# Designing a nanobody against amicyanin

The target is amicyanin from Rhodospirillales bacterium TMPK1.

Target sequence: MNVKRRTLLLAGAALVAGAATSKAADDTSGDKQVVVIDNHAYLPPDLEVKVGTVVQWVNQDGDEHDVTENKKAFRSPILDKGEEWKRLFDQPGTVEYYCSLHPHMIGKIRVV

Starting nanobody, numbered sequentially along the chain: QVKLQESGGGLVQPGGSLRLSCASSVPIFSRYGMGWYRQAPGKQRELVAGINTIGDTGYADSVKGRFTISRDDAKNTVFLQMNSLTTEDTAVYYCNAVTIRRGTLLEYWGQGTQVTVSS

This is the structural model for those sequences.
Amino acid sequence: MNVKRRTLLLAGAALVAGAATSKAADDTSGDKQVVVIDNHAYLPPDLEVKVGTVVQWVNQDGDEHDVTENKKAFRSPILDKGEEWKRLFDQPGTVEYYCSLHPHMIGKIRVV
Amino acid sequence: QVKLQESGGGLVQPGGSLRLSCASSVPIFSRYGMGWYRQAPGKQRELVAGINTIGDTGYADSVKGRFTISRDDAKNTVFLQMNSLTTEDTAVYYCNAVTIRRGTLLEYWGQGTQVTVSS
């Protein structure tokens, strides 16, 4: 919950430092996973995470994108290149989402 | 300016098929991403399928393998072929065209066509 309470309270500077540290922890730190947005795709397009995982979307594409849950439980801001958005997944189940700007772009988070 | 009109809805038995059409009043395929959405009574509108300007497609899991989005550029028409229909597919189906121009989201919706799957 370090990202939820502390970095949210200090979002500015801490988030910049968090981006640097998230690079170091992108694969095995347990409760944090990254989805890259590039070439009109979510990468990986199907991600399995444990309950309590924070998923971070990072837009590396030249186009604007968002992360919209198909039944509208959440919607990110529109993300320009280099921008990122995080969400905690604390309920088990399958979450299907898409880019509202590019409806062929579909992704899935399976929370186990 | 862009007008979208859906057709092809109707009443069908479970296991049946329907083909929806979405005709555009102007040529749109070089500039707009296209999607089919649906809304059942009392529920939020949800994405069913999308197609981009170069023909890439995507499908919601609930319809993957049963529905096919396609387009006919000469007719300015997007199609949704729906096979193996179930009662869960009962909804109003909407066609959508979307692009960004000068930083502004441009989004156009048709009026919808009713699909009812009932035994």

All structures and binding changes here are computational predictions, not experimental observations.

## G50A and N96R

What happens when Gly50 in the nanobody's CDR2 and Asn96 in CDR3 both grow? The pair is predicted to weaken binding sharply, and no reliable complex emerges. Both original residues graze the target's Pro103, and Gly50 also its His104, so there may be little room for extra atoms. The starting sequence remains the working design.

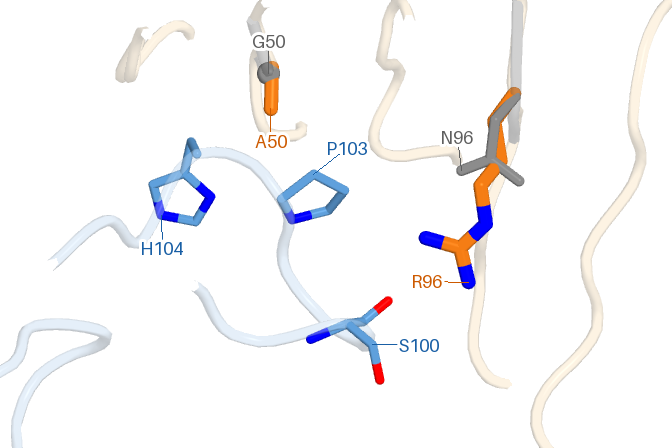
G50A and N96R overlaid on the earlier pose near target Ser100, Pro103 and His104, with old side chains gray, new ones orange and target residues blue. Throughout, dashed lines are the polar contacts of just the one model drawn; only those that persist from model to model count as bonds in the text.

## G33A and E107D

How about adding a methyl group in CDR1 and shortening an acid in CDR3? This design outperforms in silico and becomes the working design. Gly33 had no steady contact, whereas Ala33 brushes the target's Leu101 and Pro103, perhaps filling a small nonpolar gap, though the nanobody's Val98 loses its contact with Pro103. Position 107 makes no lasting contact either way, and neither mutation is tested alone.

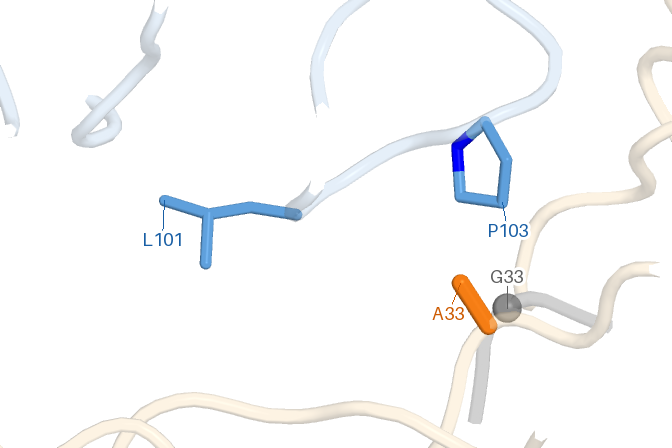
G33A beside target Leu101 and Pro103.

## Y32H and D56E

Does it matter if CDR1 swaps one ring for another while a CDR2 acid lengthens? Predicted binding is essentially unchanged, so neither mutation is kept. Position 32 has no steady target contact with either ring. Asp56 rests against the target's His104 and Glu56 only skims it, suggesting that this contact contributes little.

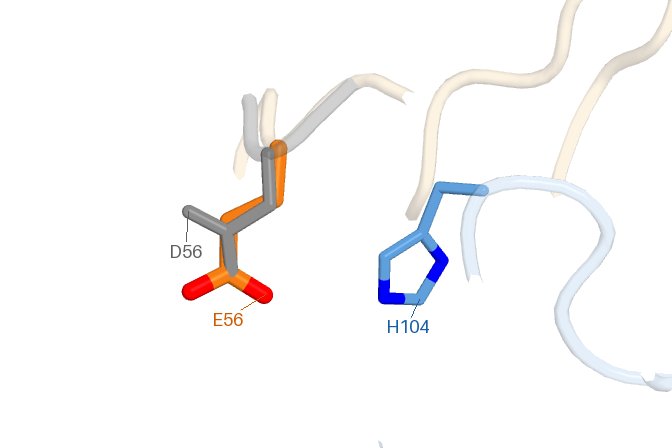
D56E next to target His104.

## N52D and I100V

Can CDR2 take a new negative charge while CDR3 loses a methyl group? The combination is expected to hurt badly, with no dependable pose. Asn52 hydrogen-bonds to the target's His104, and aspartate lacks its amide hydrogen-bond donor. Ile100 lies against the target's Glu64, Ile78 and Leu101, which a shorter valine might reach less well. Either could be responsible.

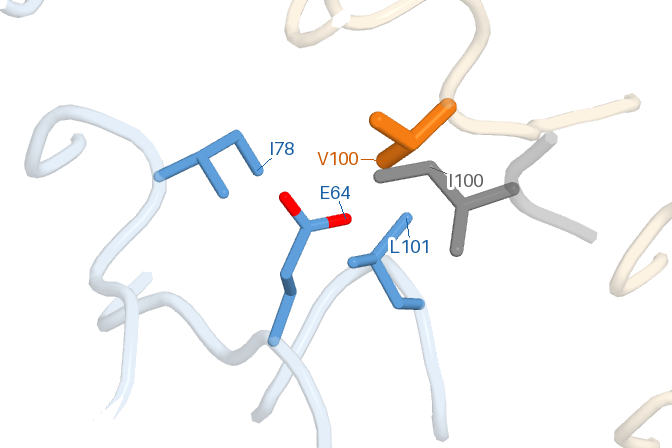
I100V among target Glu64, Ile78 and Leu101.

## Y59F and I100N

What if CDR2 drops a hydroxyl and position 100 turns polar? The design performs about the same in silico and is not adopted. Phe59, like the tyrosine, lightly touches the target's Glu96 and Ile106. Asn100 gives up contact with the target's Ile78, but keeps Leu101 and hydrogen-bonds to Glu64. Elsewhere, the nanobody's Leu47, Val98 and Leu105 pick up the target's Ile106, Pro103 and Ser100 respectively, for no net gain.

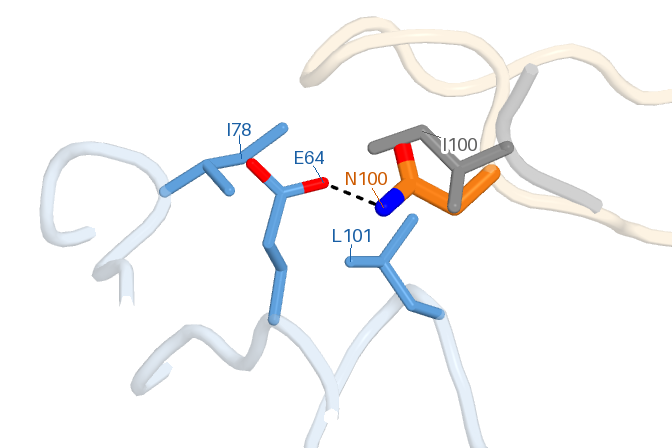
I100N with target Glu64, Ile78 and Leu101.

## G50L and T57V

Would a more hydrophobic CDR2 suit the target? This version underperforms heavily in silico and cannot be placed with confidence. Gly50 and Thr57 both sit at the edge of the target's His104. Valine is about the size of threonine, while leucine is far larger than glycine, so crowding at position 50 is the likelier explanation.

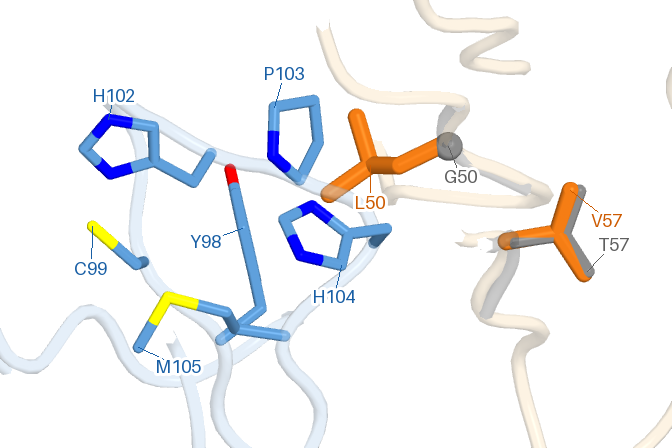
G50L and T57V overlaid on the earlier pose, near target Tyr98, Pro103 and His104.

## G50K and G58S

What about giving side chains to two CDR2 glycines? Binding is predicted to weaken greatly, and the pose is unresolved. Lysine would bring length and charge to the apparently tight spot beside the target's Pro103 and His104. Gly58, which grazes the target's His104 and Ile106, may also be short of space.

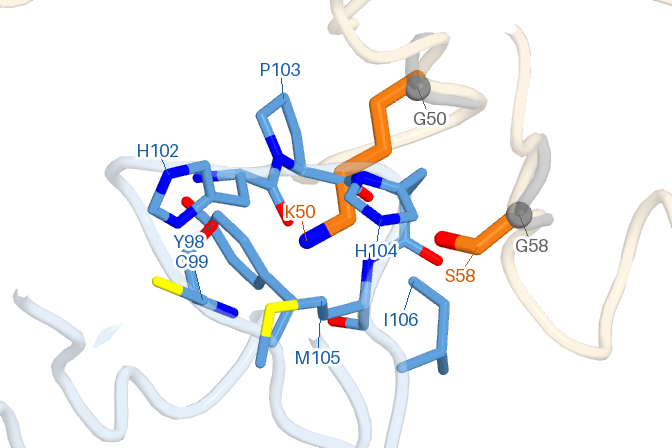
G50K and G58S overlaid on the earlier pose, near target Pro103, His104 and Ile106.

## N52A and D56L

Can nonpolar side chains replace two polar ones in CDR2? The swap is expected to hurt, though the complex still forms in the model. Ala52 leans on the target's His104 but cannot make the asparagine's hydrogen bond, a plausible cause of the decline. Leu56 only skims His104, and a new contact between the nanobody's Leu47 and the target's Ile106 does not compensate.

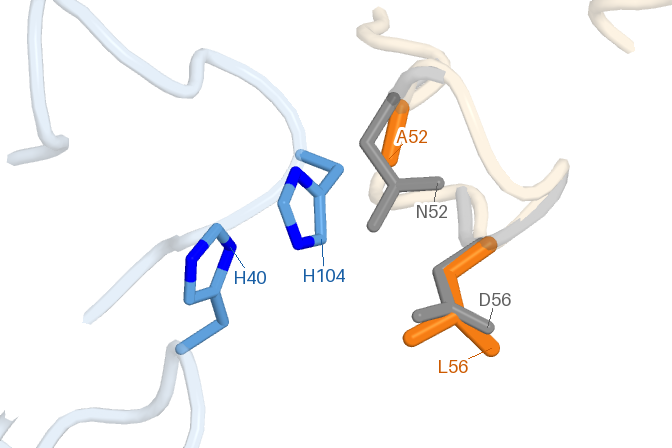
N52A and D56L near target His40 and His104.

## A33Y and L105Y

How do tyrosines fare in CDR1 and CDR3? They underperform by a wide margin in silico, leaving no credible pose. Ala33 brushes the target's Leu101 and Pro103, and the nanobody's Leu105 sits against that same leucine. Large rings may simply overfill the space around it.

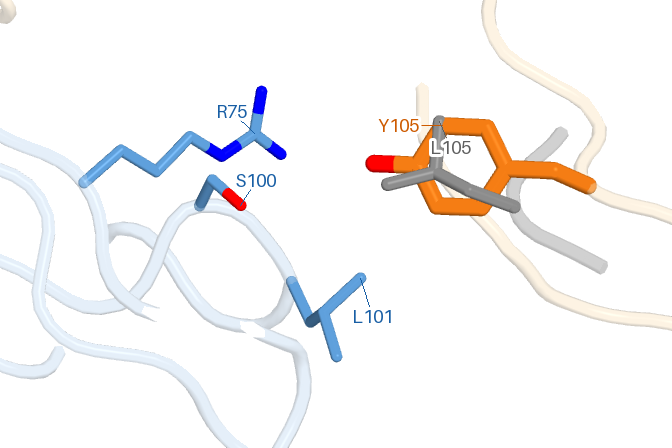
L105Y overlaid on the earlier pose, near target Arg75, Ser100 and Leu101.

## A33V and V98W

What about valine at position 33 and tryptophan at CDR3 position 98? This pair is predicted to weaken binding severely, with no settled complex. Ala33 and Val98 both meet the target's Leu101, so these mutations again add bulk around one residue. Small side chains seem to fit better, although the two effects cannot be separated.

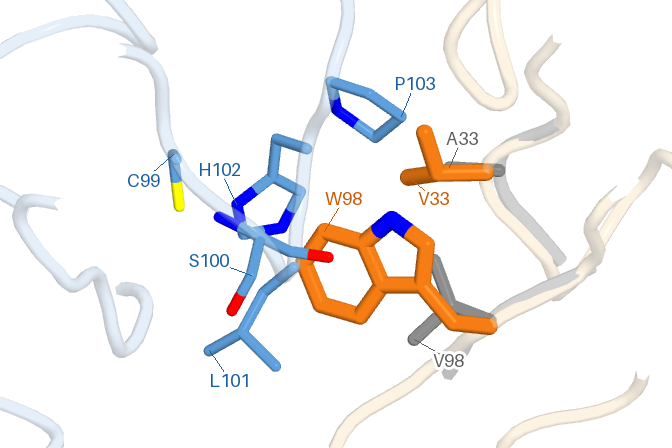
V98W and A33V overlaid on the earlier pose, near target Ser100, Leu101 and Pro103.

## I100N and L105T

What happens when two hydrophobic CDR3 residues become polar? The change is predicted to strengthen binding, and both mutations join the working design. Asn100 again trades the target's Ile78 for a hydrogen bond to Glu64, and both it and Thr105 stay against the target's Leu101. The backbone of the nanobody's Gly103 now bonds to Glu64 too. Since I100N brought no gain alongside Y59F, the smaller threonine may help the loop settle against this acid.

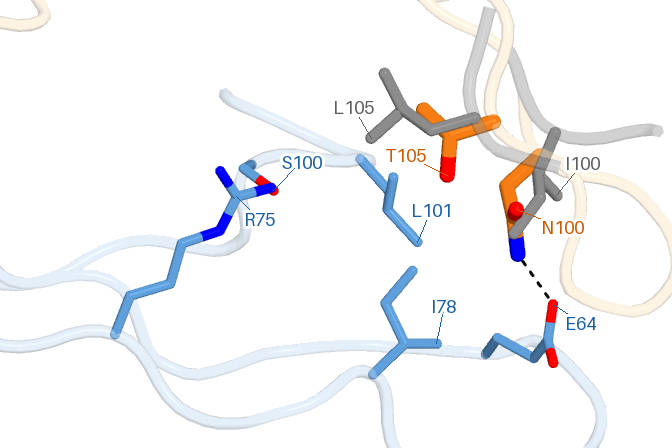
I100N and L105T with target Glu64, Arg75, Ile78, Ser100 and Leu101.

## M34V and T57A

Is anything gained by trimming a residue each in CDR1 and CDR2? The trim is expected to help, and both mutations enter the working design. The contacts do not explain why. Position 34 still grazes the target's Pro103 and position 57 its His104, while the nanobody's Asp56 loosens against His104.

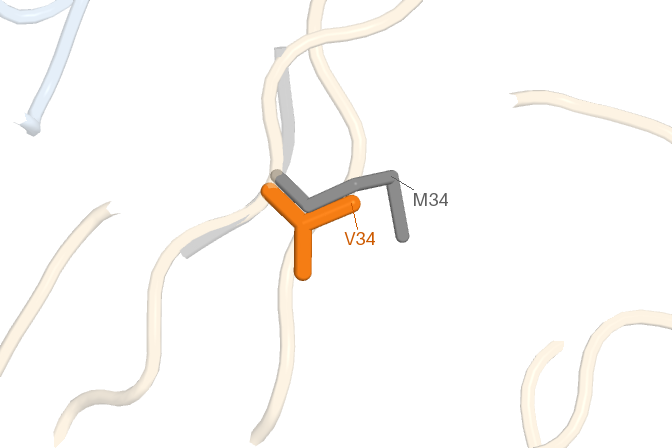
M34V, with no target residue close enough to be drawn.

## N52D and D56E

How does the working design respond to aspartate at 52 and glutamate at 56? It underperforms drastically in silico and loses any trustworthy pose. D56E was tolerated earlier, whereas N52D has now failed with different partners. That points to the loss of the Asn52 amide, which bonds to the target's His104.

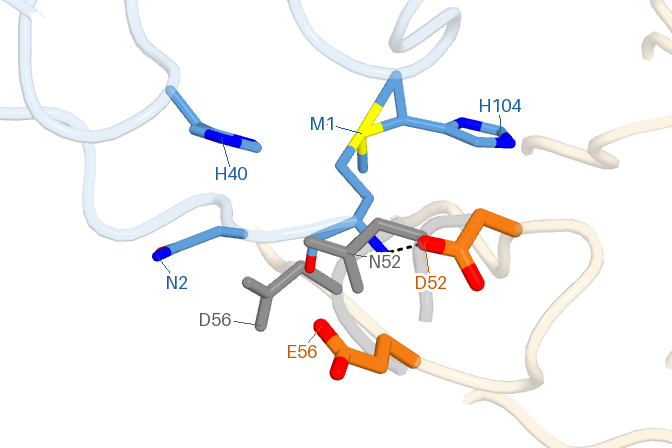
N52D and D56E near target His40 and His104.

## G58D and T105K

Could an acid in CDR2 and a base in CDR3 find partners? They are expected to hurt a great deal, and the model finds no convincing arrangement. Gly58 lies by the target's His104 and Ile106, and Thr105 against its Leu101. These largely uncharged surroundings may offer little to a bigger, charged side chain.

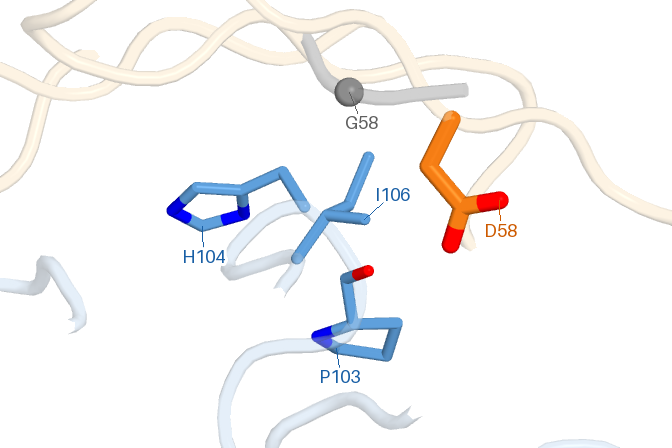
G58D near target Pro103, His104 and Ile106.

## N52E and D56S

What if the CDR2 acid moves from position 56 to 52? Binding is predicted to weaken. Glu52 still rests on the target's His104 but hydrogen-bonds to its His40 instead, while Ser56 remains peripheral. The nanobody's Glu46 gains a salt bridge to the target's Lys71, and its Leu47 reaches the target's Ile106. Apparently none of this replaces the bond to His104.

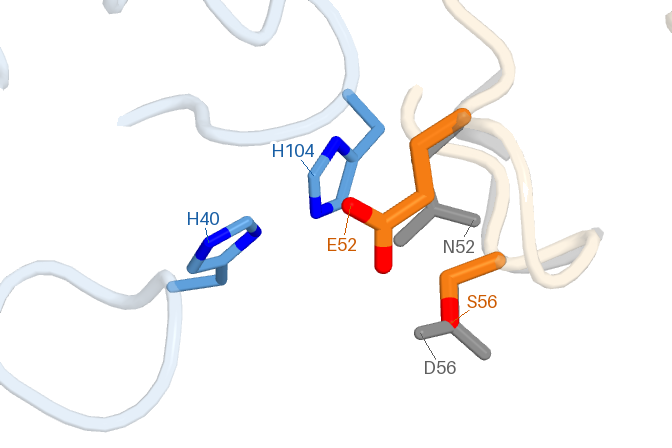
N52E and D56S with target His40 and His104.

## I51S and D56M

Can the neighbors of Asn52 change while it stays put? This design falls far behind in silico, with no reliable pose. Ile51 and Asp56 make only glancing contact with the target's His104, so the interface offers little explanation. Ile51 typically faces a nanobody's core, and serine may leave CDR2 poorly supported.

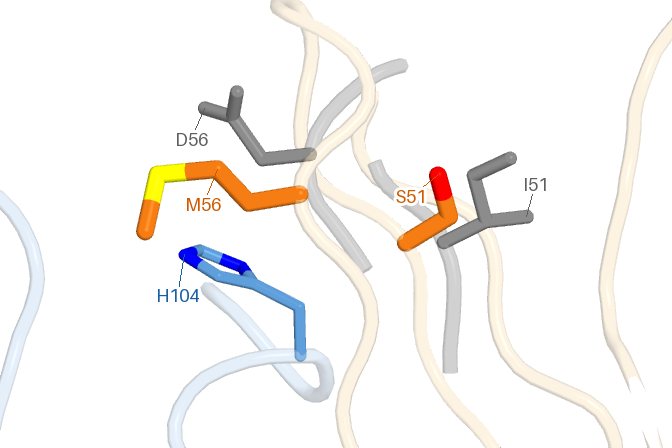
D56M and I51S near target His104.

## N52H and N100L

What comes of replacing the asparagines at 52 and 100? The result is predicted to weaken binding markedly, and the nanobody shifts. His52 leaves the target's His104 for its Tyr98 and Pro103, while Leu100 moves to its Pro45, Ile106 and Gly107. The hydrogen bonds from the nanobody's positions 52, 100 and 103 vanish, suggesting that they help fix its orientation.

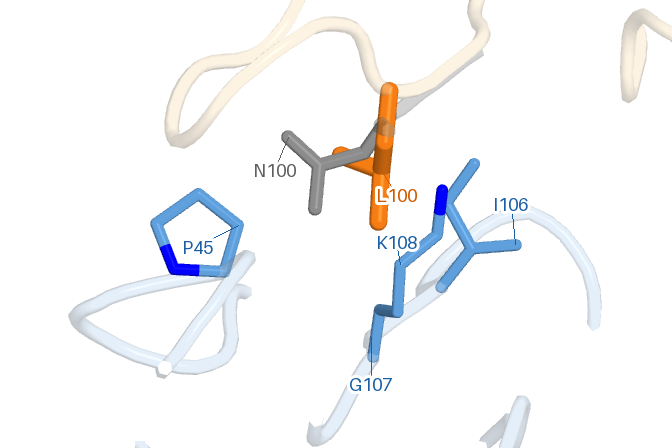
N100L near target Pro45, Ile106, Gly107 and Lys108, with the old binder overlaid on the new pose.

## G50D and I51V

Does an acid fit at position 50, with valine next door? The pair is expected to hurt substantially and yields no dependable complex. Ile51 only skims the target's His104, and valine is a conservative replacement. Small, nonpolar, basic and acidic side chains at 50 have now all failed, each with a different partner, which suggests that the spot by the target's Pro103 and His104 needs glycine.

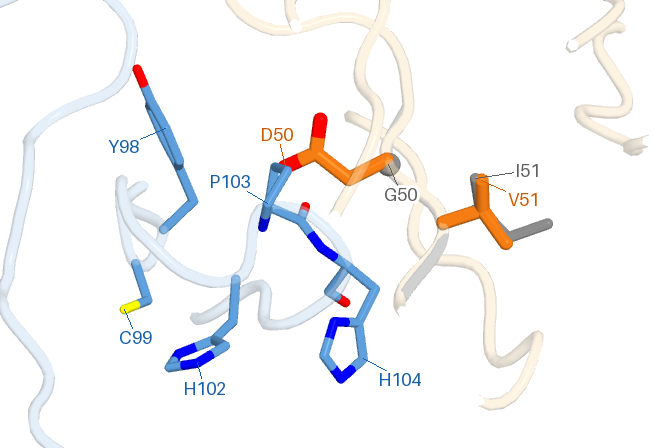
G50D and I51V overlaid on the earlier pose, near target Tyr98, Pro103 and His104.

## R31I and T105L

What if CDR1 loses an arginine and leucine returns to 105? The design underperforms badly in silico, and its pose moves. Position 31 has no steady contact before or after. Leu105 leaves the target's Leu101 for Ile78 and Arg75, making a backbone hydrogen bond to the arginine. The nanobody's Tyr32 takes over at Leu101, its Tyr37 swaps packing for a hydrogen bond at the target's Tyr98, and its Leu47 loses the target's Asn70 and Pro103. Leucine was compatible with the original pose earlier, so its size alone cannot explain this.

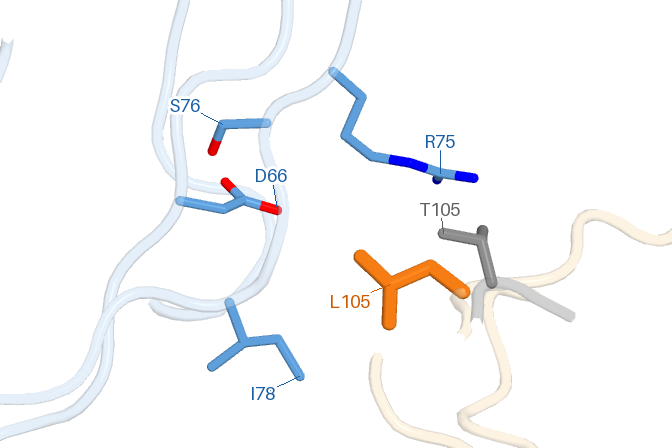
T105L near target Asp66, Arg75, Ser76 and Ile78, with the old binder overlaid on the new pose.

## What this target wants

The best design overall carries G33A, M34V, T57A, I100N, L105T and E107D. It far outperforms the starting nanobody in silico, with a moderately confident interface.

Final sequence: QVKLQESGGGLVQPGGSLRLSCASSVPIFSRYAVGWYRQAPGKQRELVAGINTIGDAGYADSVKGRFTISRDDAKNTVFLQMNSLTTEDTAVYYCNAVTNRRGTTLDYWGQGTQVTVSS

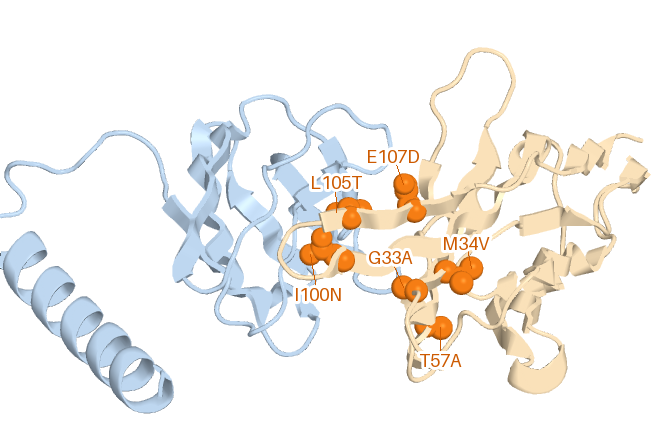
The final complex, with the target pale blue, the nanobody pale orange and the side chains that differ from the start as orange spheres.

The nanobody's framework carries much of the modelled interface, though these positions were never varied. Tyr37 and Leu47 cover the target's Tyr98, with Leu47 also on Pro103, and Glu46 rests on the target's Lys71. Arg45, Leu47 and Asp61 make backbone hydrogen bonds to the target's Lys72, Asn70 and Glu96 respectively. Asp61 also forms a salt bridge with the target's Lys108, despite the like charge of Glu96 nearby.

In the loops, the predictions favor an amide at 52 to bond with the target's His104, and glycine at 50 and probably 58. Around the target's Leu101 they favor compact side chains: Ala33, Val98 and Thr105. Paired with Thr105, Asn100 is preferred, joining the Gly103 backbone in bonding to the target's Glu64. Val34 and Ala57 are favored together, for unclear reasons.

Because mutations always came in pairs, individual roles remain inferences. Even so, the predictions argue against replacing Gly50 or Asn52, crowding the target's Leu101 with large rings, or adding charge at 58 and 105.